Editing a nanobody against quinol monooxygenase

The starting design was a nanobody modelled against a quinol monooxygenase from Bacillales, lying along the target's strands and reaching a neighbouring helix.

Target sequence: MEKFGIYGKLIAKEGEREQLEAILLEAAESLQNHDDCELYLVSVAPEDSNAVYVYEVWSSENAHQASLSLKSTQTLIQRAKPILAGMERISTLVPRGGKGI

Starting nanobody: QVQLQESGGGLVQPGGSLRLSCAASGFTFSDYDMYWVRQAPEKGLEWVSTITDRKGYTYYKESVKGRFTVSRDNAKNTLYLQMNSLKPEDAAQYYCATGIFFEDTSLFDYRGQGTQVTVSS

All structures and effects on binding came from computational prediction, not measurement. Numbering is sequential along each chain and follows no antibody scheme.

Framework W47 rested on target I11 and G86 through E88, while framework K61 and E62 formed salt bridges with target E88 and K9. D33 in CDR1 paired with target K13, and T50 and Y59 in CDR2 hydrogen-bonded to the target's backbone. In CDR3, I100 through E103 lay against target I77, K81, L84 and M87, and D104 paired with target R89.

Given E103Q+D104Q, the first variant was expected to fall far short of the starting design in binding. Glutamine is polar but uncharged, so it could not reproduce the salt bridge from D104 to target R89. No reliable pose emerged, leaving the responsible edit unidentified.

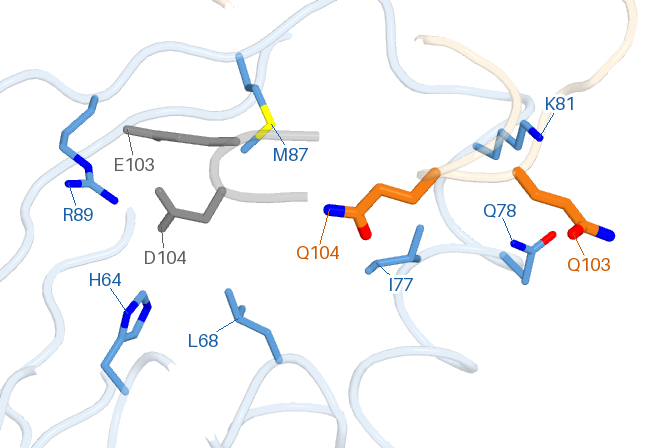
E103Q+D104Q near target H64, M87 and R89, with old side chains gray, new ones orange and target residues blue. In every panel, a dashed line is a polar contact in that particular model; the discussion ignores those that don't recur across predictions.

Variant S106F was predicted to leave affinity about the same. Neither serine nor phenylalanine made a lasting target contact from this CDR3 position, so the added ring apparently had nothing to rest on.

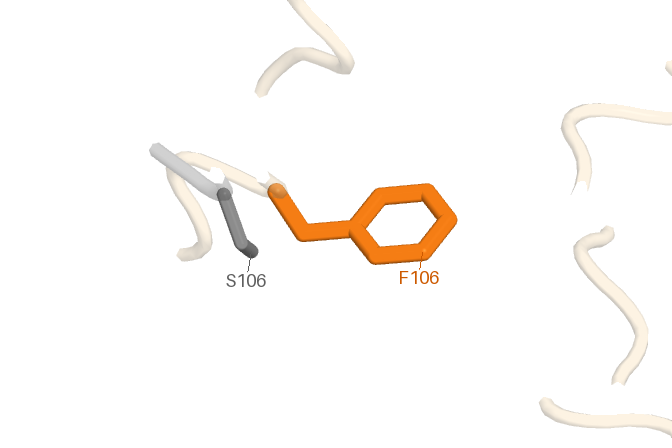
S106F, with no target residue close enough to draw.

With D109I, the binder's modelled hold loosened. This CDR3 aspartate had only grazed target K81, and isoleucine found no stable contact. A negative charge near that lysine may have helped even without close pairing.

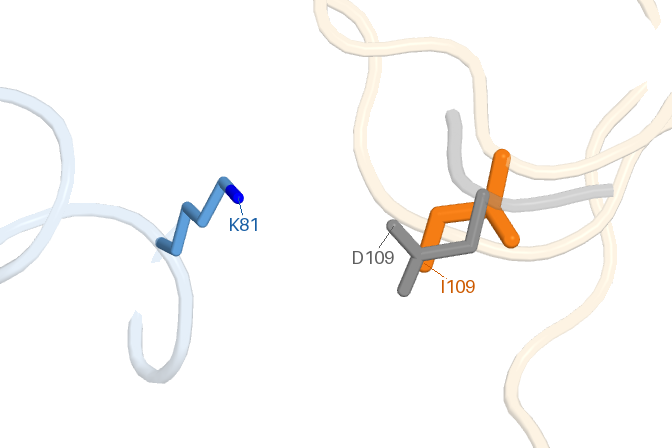
D109I beside target K81.

Given Y59Q+F102W, the variant was expected to bind less well than the running best. Y59 had lain against target K13 and A85 and hydrogen-bonded to the E14 backbone, and glutamine kept none of this. The binder sat differently, with W102 on target L84 through M87 and away from I77. Either edit could have caused the decline.

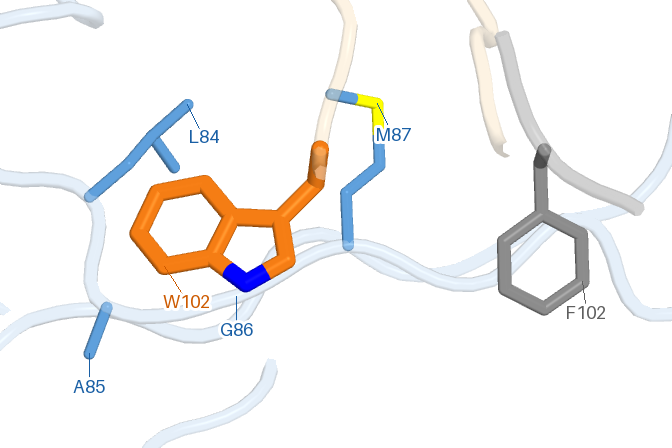
F102W with target L84, A85, G86 and M87.

Variant F102G came out as roughly affinity-preserving in the prediction. Removing the ring lost its contacts with target I77 and M87, and the pose shifted. The contacts do not explain why this cost so little.

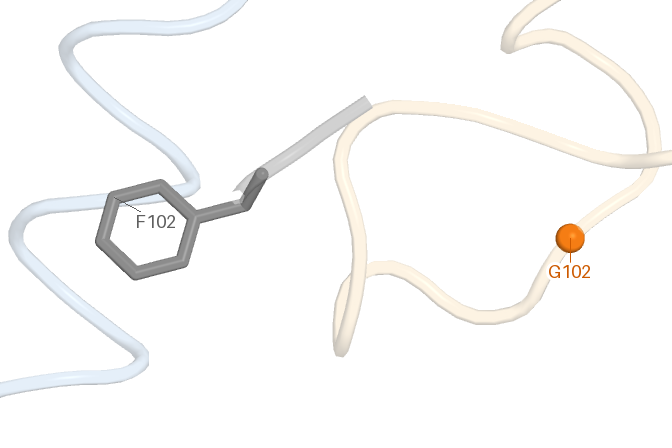
F102G, with no target residue within drawing range.

Once D109W was present, the predicted hold loosened sharply, and the binder could not be placed with confidence. As with isoleucine, the charge near target K81 was gone, and tryptophan's bulk may have added to the damage. The starting design remained the running best.

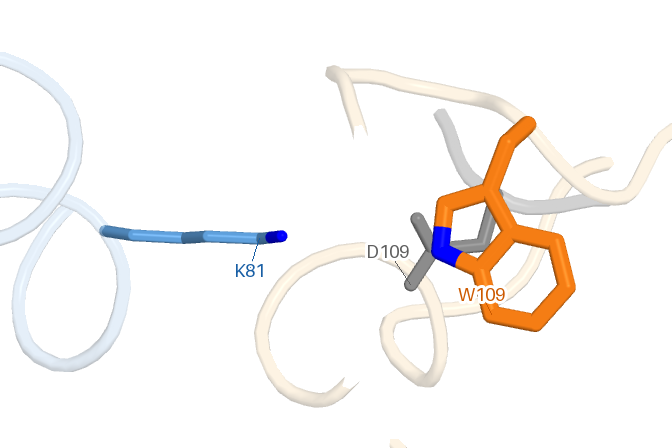
D109W beside target K81.

Given D104F+S106F, the variant was expected to surpass the running best in binding. Position 104 traded its salt bridge for a backbone hydrogen bond to target R89 and broad packing on strand residues I6, G8, K9, L10, V54, M87 and R89. Binder F106 reached target M87, and binder F102 gained target A80. Since S106F alone had changed little, the gain probably depended on F104 covering this largely nonpolar surface, perhaps with help from F106. Both edits were carried forward.

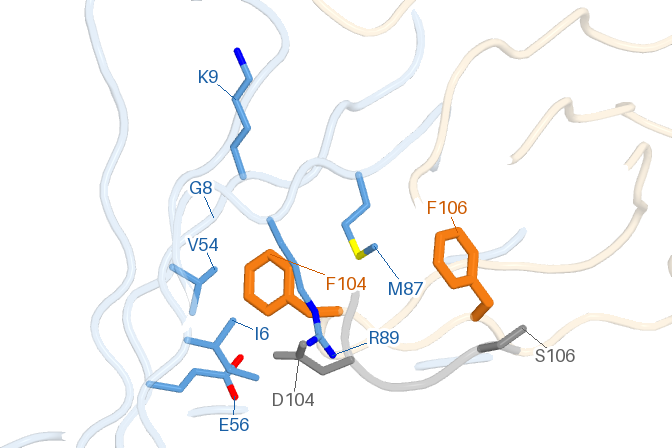
D104F+S106F with target I6, G8, K9, V54, M87 and R89.

Variant I100T was predicted to enhance affinity. Isoleucine had touched target helix residues I77 and K81, whereas threonine kept only K81. A smaller, more polar side chain may sit more comfortably by the lysine, though the contacts alone do not account for the gain. T100 joined the running best.

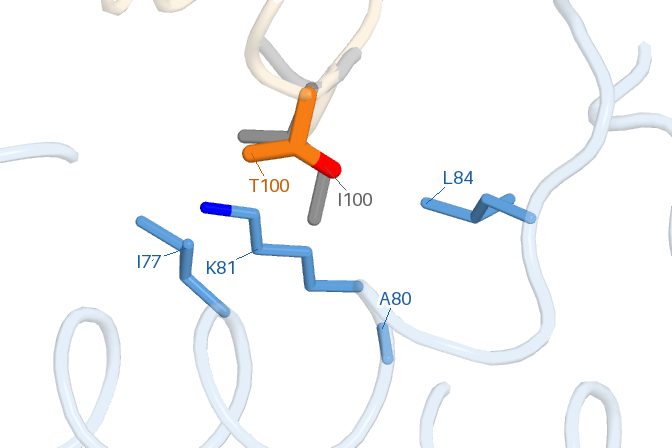
I100T with target I77, A80, K81 and L84.

With T100E+T105P, the computed hold weakened greatly. E100 still lay against target K81 but formed no salt bridge, and P105 lost threonine's contact with target L68. The pose shifted, pulling binder F102 off target T73 and L76 and breaking a hydrogen bond from binder E103 to target Y40. Proline restricts the backbone and may have distorted CDR3, but it was not tested alone.

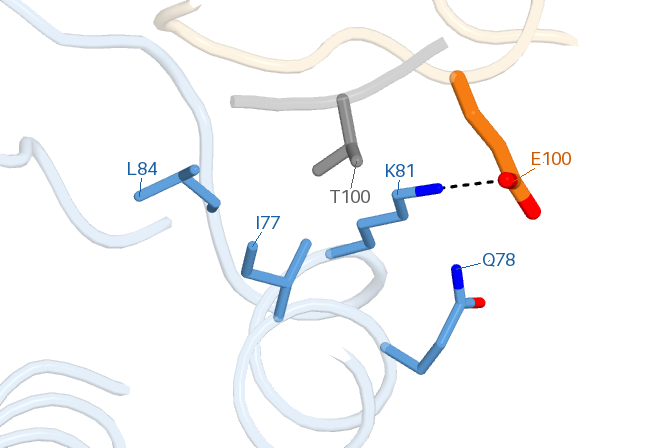
T100E with target I77, Q78, K81 and L84.

Given Y59R+F106V, binding was expected to fall far below the running best, and no trustworthy pose was found. Arginine replaced a ring lying on target K13 with a potentially repulsive positive charge, while valine shortened the side chain that had reached target M87. Either could have mattered.

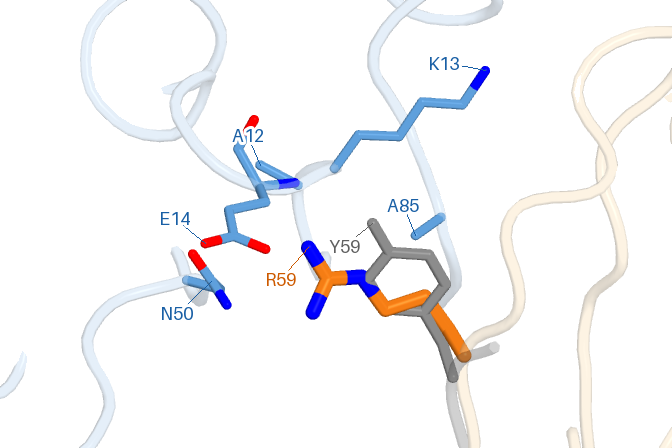
Y59R with target K13, E14 and A85.

Variant G99I+F102V was predicted to lower affinity steeply. Binder position 99 only brushed target K81 before and after. F102 had by now spread across target L68, T73, L76, I77 and A80, of which valine reached just I77, and neighbouring CDR3 residues lost contacts too. The ring, dispensable in the starting design, may have become important in this setting, although isoleucine could also have strained the loop where glycine had allowed flexibility.

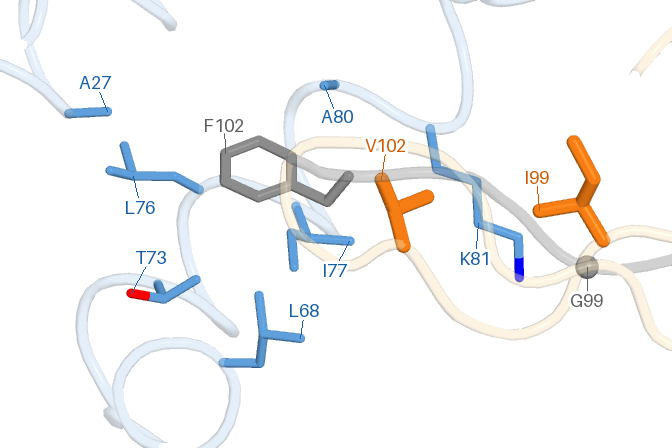
G99I+F102V with target L68, T73, L76, I77, A80 and K81.

With E103H+F104L, the modelled hold tightened. E103 had hydrogen-bonded to target Y40 but sat near the similarly charged target E56. Histidine gave up that bond, stayed against Y40 and L68, and added target W58, plausibly relieving the repulsion. L104 covered much the same strand surface as phenylalanine and kept the backbone bond to target R89. Binder F101 and F102 gained contacts, while F106 left target M87. Both edits entered the running best, their separate contributions unknown.

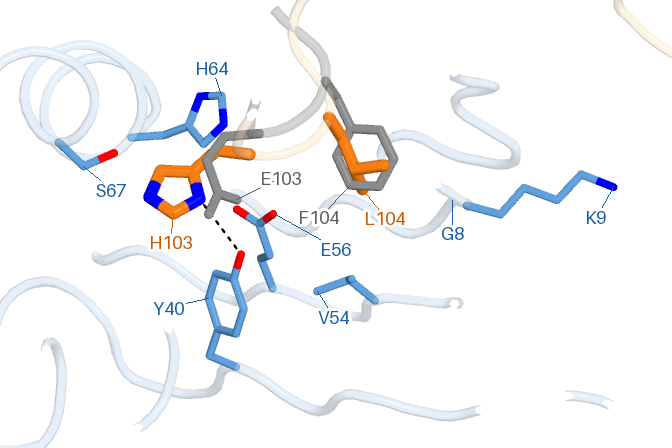
E103H+F104L with target G8, K9, Y40, V54, E56 and H64.

Given L104D+T105S, the variant was expected to bind far more weakly than the running best. Aspartate restored the original salt bridge to target R89 but surrendered most of leucine's strand packing. Serine lost threonine's hydrogen bond to R89 and only skimmed target L68. The charge pair seemingly could not make up for those losses.

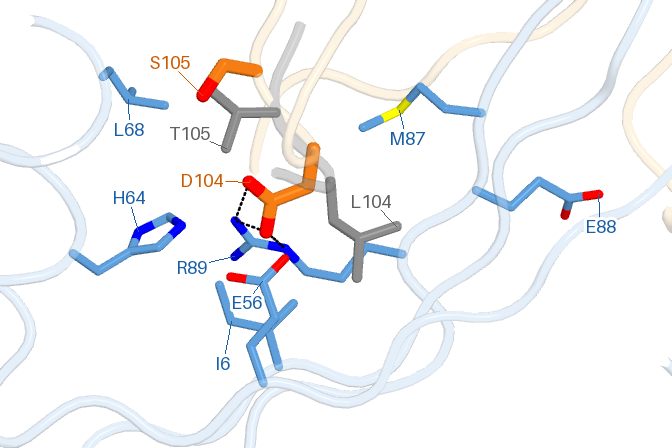
L104D+T105S with target I6, L68, M87 and R89.

Variant L104W+T105W was computed to be strongly affinity-lowering. W104 moved to target L10 and L24 and lost the backbone bond to R89, while W105 took over target I6 and G8 and hydrogen-bonded to E56. Binder F102 and H103 lost contacts as well, suggesting that the paired tryptophans were too bulky for the loop to stay seated.

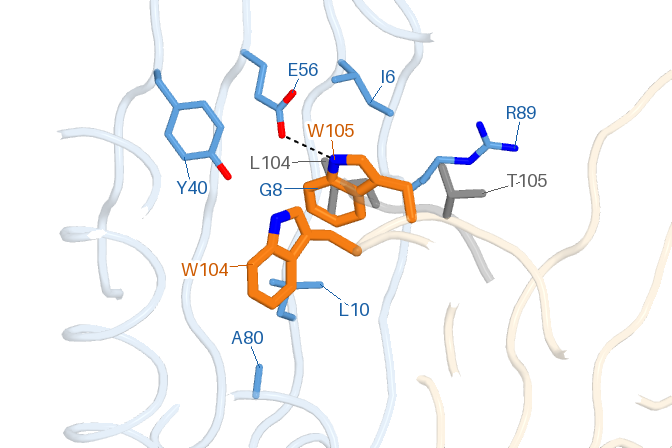
L104W+T105W with target I6, G8, L10, E56 and R89.

With D33I+G99S, the predicted hold slackened severely, and the binder's placement became uncertain. Isoleucine could not replace the salt bridge from D33 to target K13, and serine added a side chain near the base of CDR3. Lost charge pairing and an altered loop shape were both plausible causes.

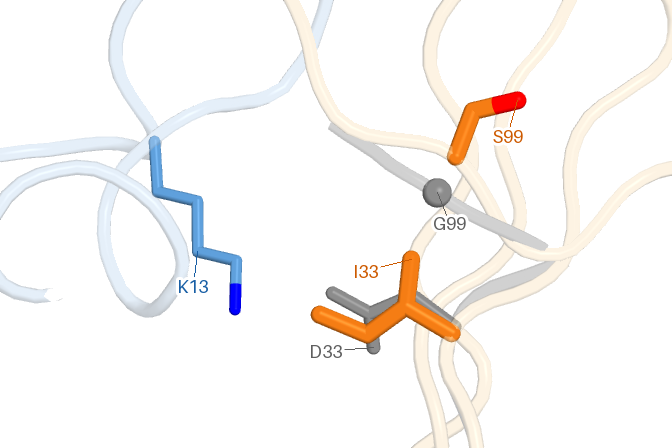
D33I+G99S with target K13.

Given L104G, the variant was expected to fall short of the running best in binding. Glycine kept the backbone bond to target R89 but lost the packing on I6 through L10 and M87. Binder T105 also lost its bond to R89, and binder L107 left target L68. This single edit suggested that leucine's side chain both covered the strands and steadied its neighbours.

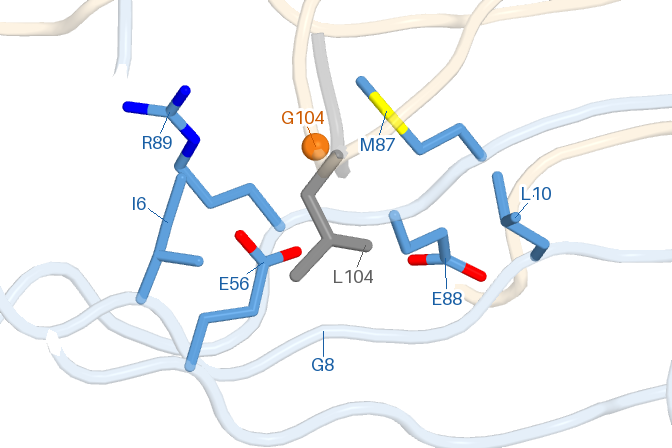
L104G with target I6, G8, L10, M87 and R89.

Variant T100Q+D109W was predicted to reduce affinity greatly. Glutamine touched target I77 and K81, as isoleucine once had. In the running best, D109 formed a salt bridge with K81, and tryptophan offered no persistent contact in return. That agreed with the earlier losses at position 109, though T100Q may have contributed.

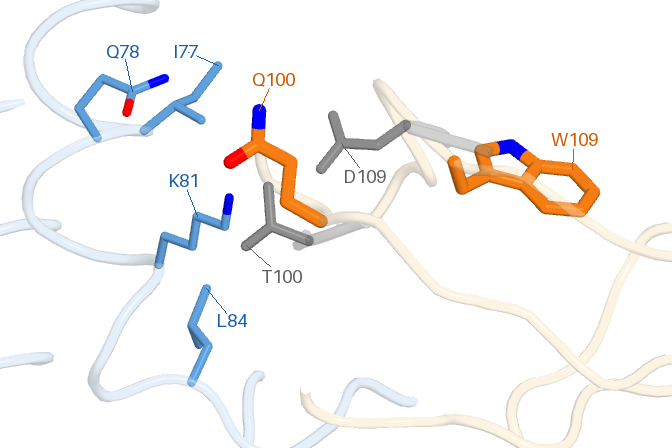
T100Q+D109W with target I77, Q78, K81 and L84.

With H103F, the modelled hold stayed about level. Phenylalanine kept histidine's contacts and added target L31, E56, S67 and T73, while binder F102 lost target I23. Either ring apparently suited this partly aromatic site, and the running best kept histidine.

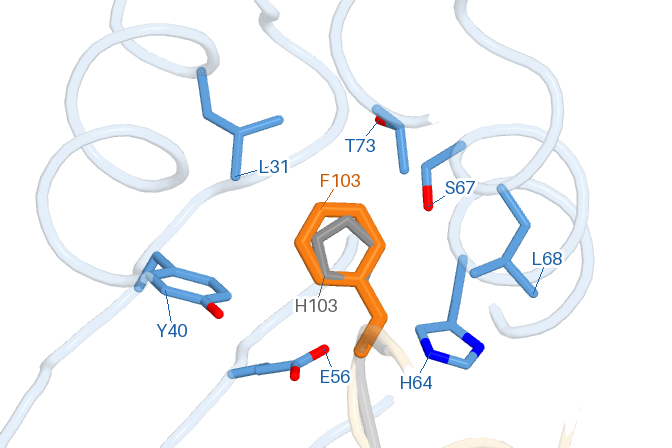
H103F with target L31, Y40, E56, H64, S67, L68 and T73.

Given Y59R+F101Y, binding was expected to trail the running best by a wide margin, with no dependable pose. Arginine again replaced the tyrosine beside target K13, and F101Y added a hydroxyl to a ring that had lain along target L84 through M87. Both variants containing Y59R fared badly, which cast suspicion on it without isolating it.

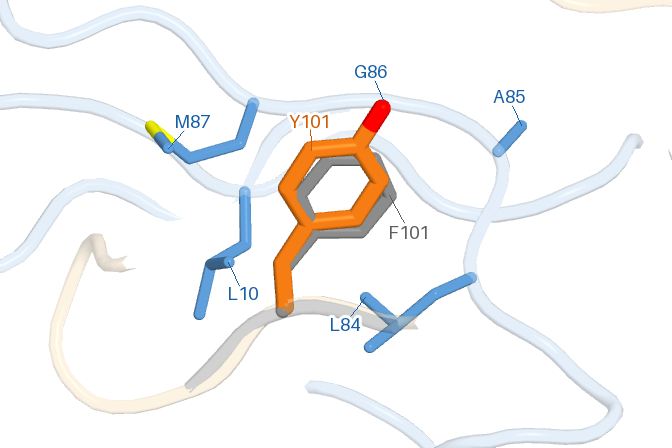
F101Y with target L10, L84, A85, G86 and M87.

The best design overall carried I100T+E103H+D104L+S106F. It had a confidently modelled interface and was predicted to bind far better than the start.

Final nanobody: QVQLQESGGGLVQPGGSLRLSCAASGFTFSDYDMYWVRQAPEKGLEWVSTITDRKGYTYYKESVKGRFTVSRDNAKNTLYLQMNSLKPEDAAQYYCATGTFFHLTFLFDYRGQGTQVTVSS

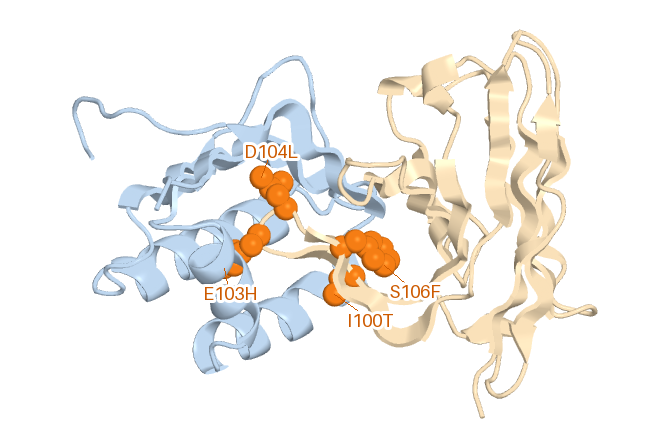
The final complex, with the target pale blue, the binder pale orange and side chains that differ from the start as orange spheres.

Against this target, the predictions favor a CDR3 that covers nonpolar surface on both strands and helices. Binder position 104 does best with a hydrophobic side chain such as leucine or phenylalanine, even at the price of a salt bridge. Position 103 suits histidine or phenylalanine beside target Y40 and W58, and position 100 prefers threonine to isoleucine. Binder F101 lies along target L84 through M87, F102 nestles among the helices, and T105 links target L68 and R89, though their individual worth is less certain. F106 was retained without evidence of a benefit of its own.

Around that core, the predictions favor keeping binder D109 by target K81 and, on the evidence of paired edits, binder D33 and Y59 by target K13. The contacts of binder W47, T50 and K61 persisted but were never tested. Edits to avoid include stripping the side chain from 104 or making 109 hydrophobic, along with combinations that put arginine at 59, a larger residue at 99, aspartate at 104, proline at 105, or tryptophans at both 104 and 105.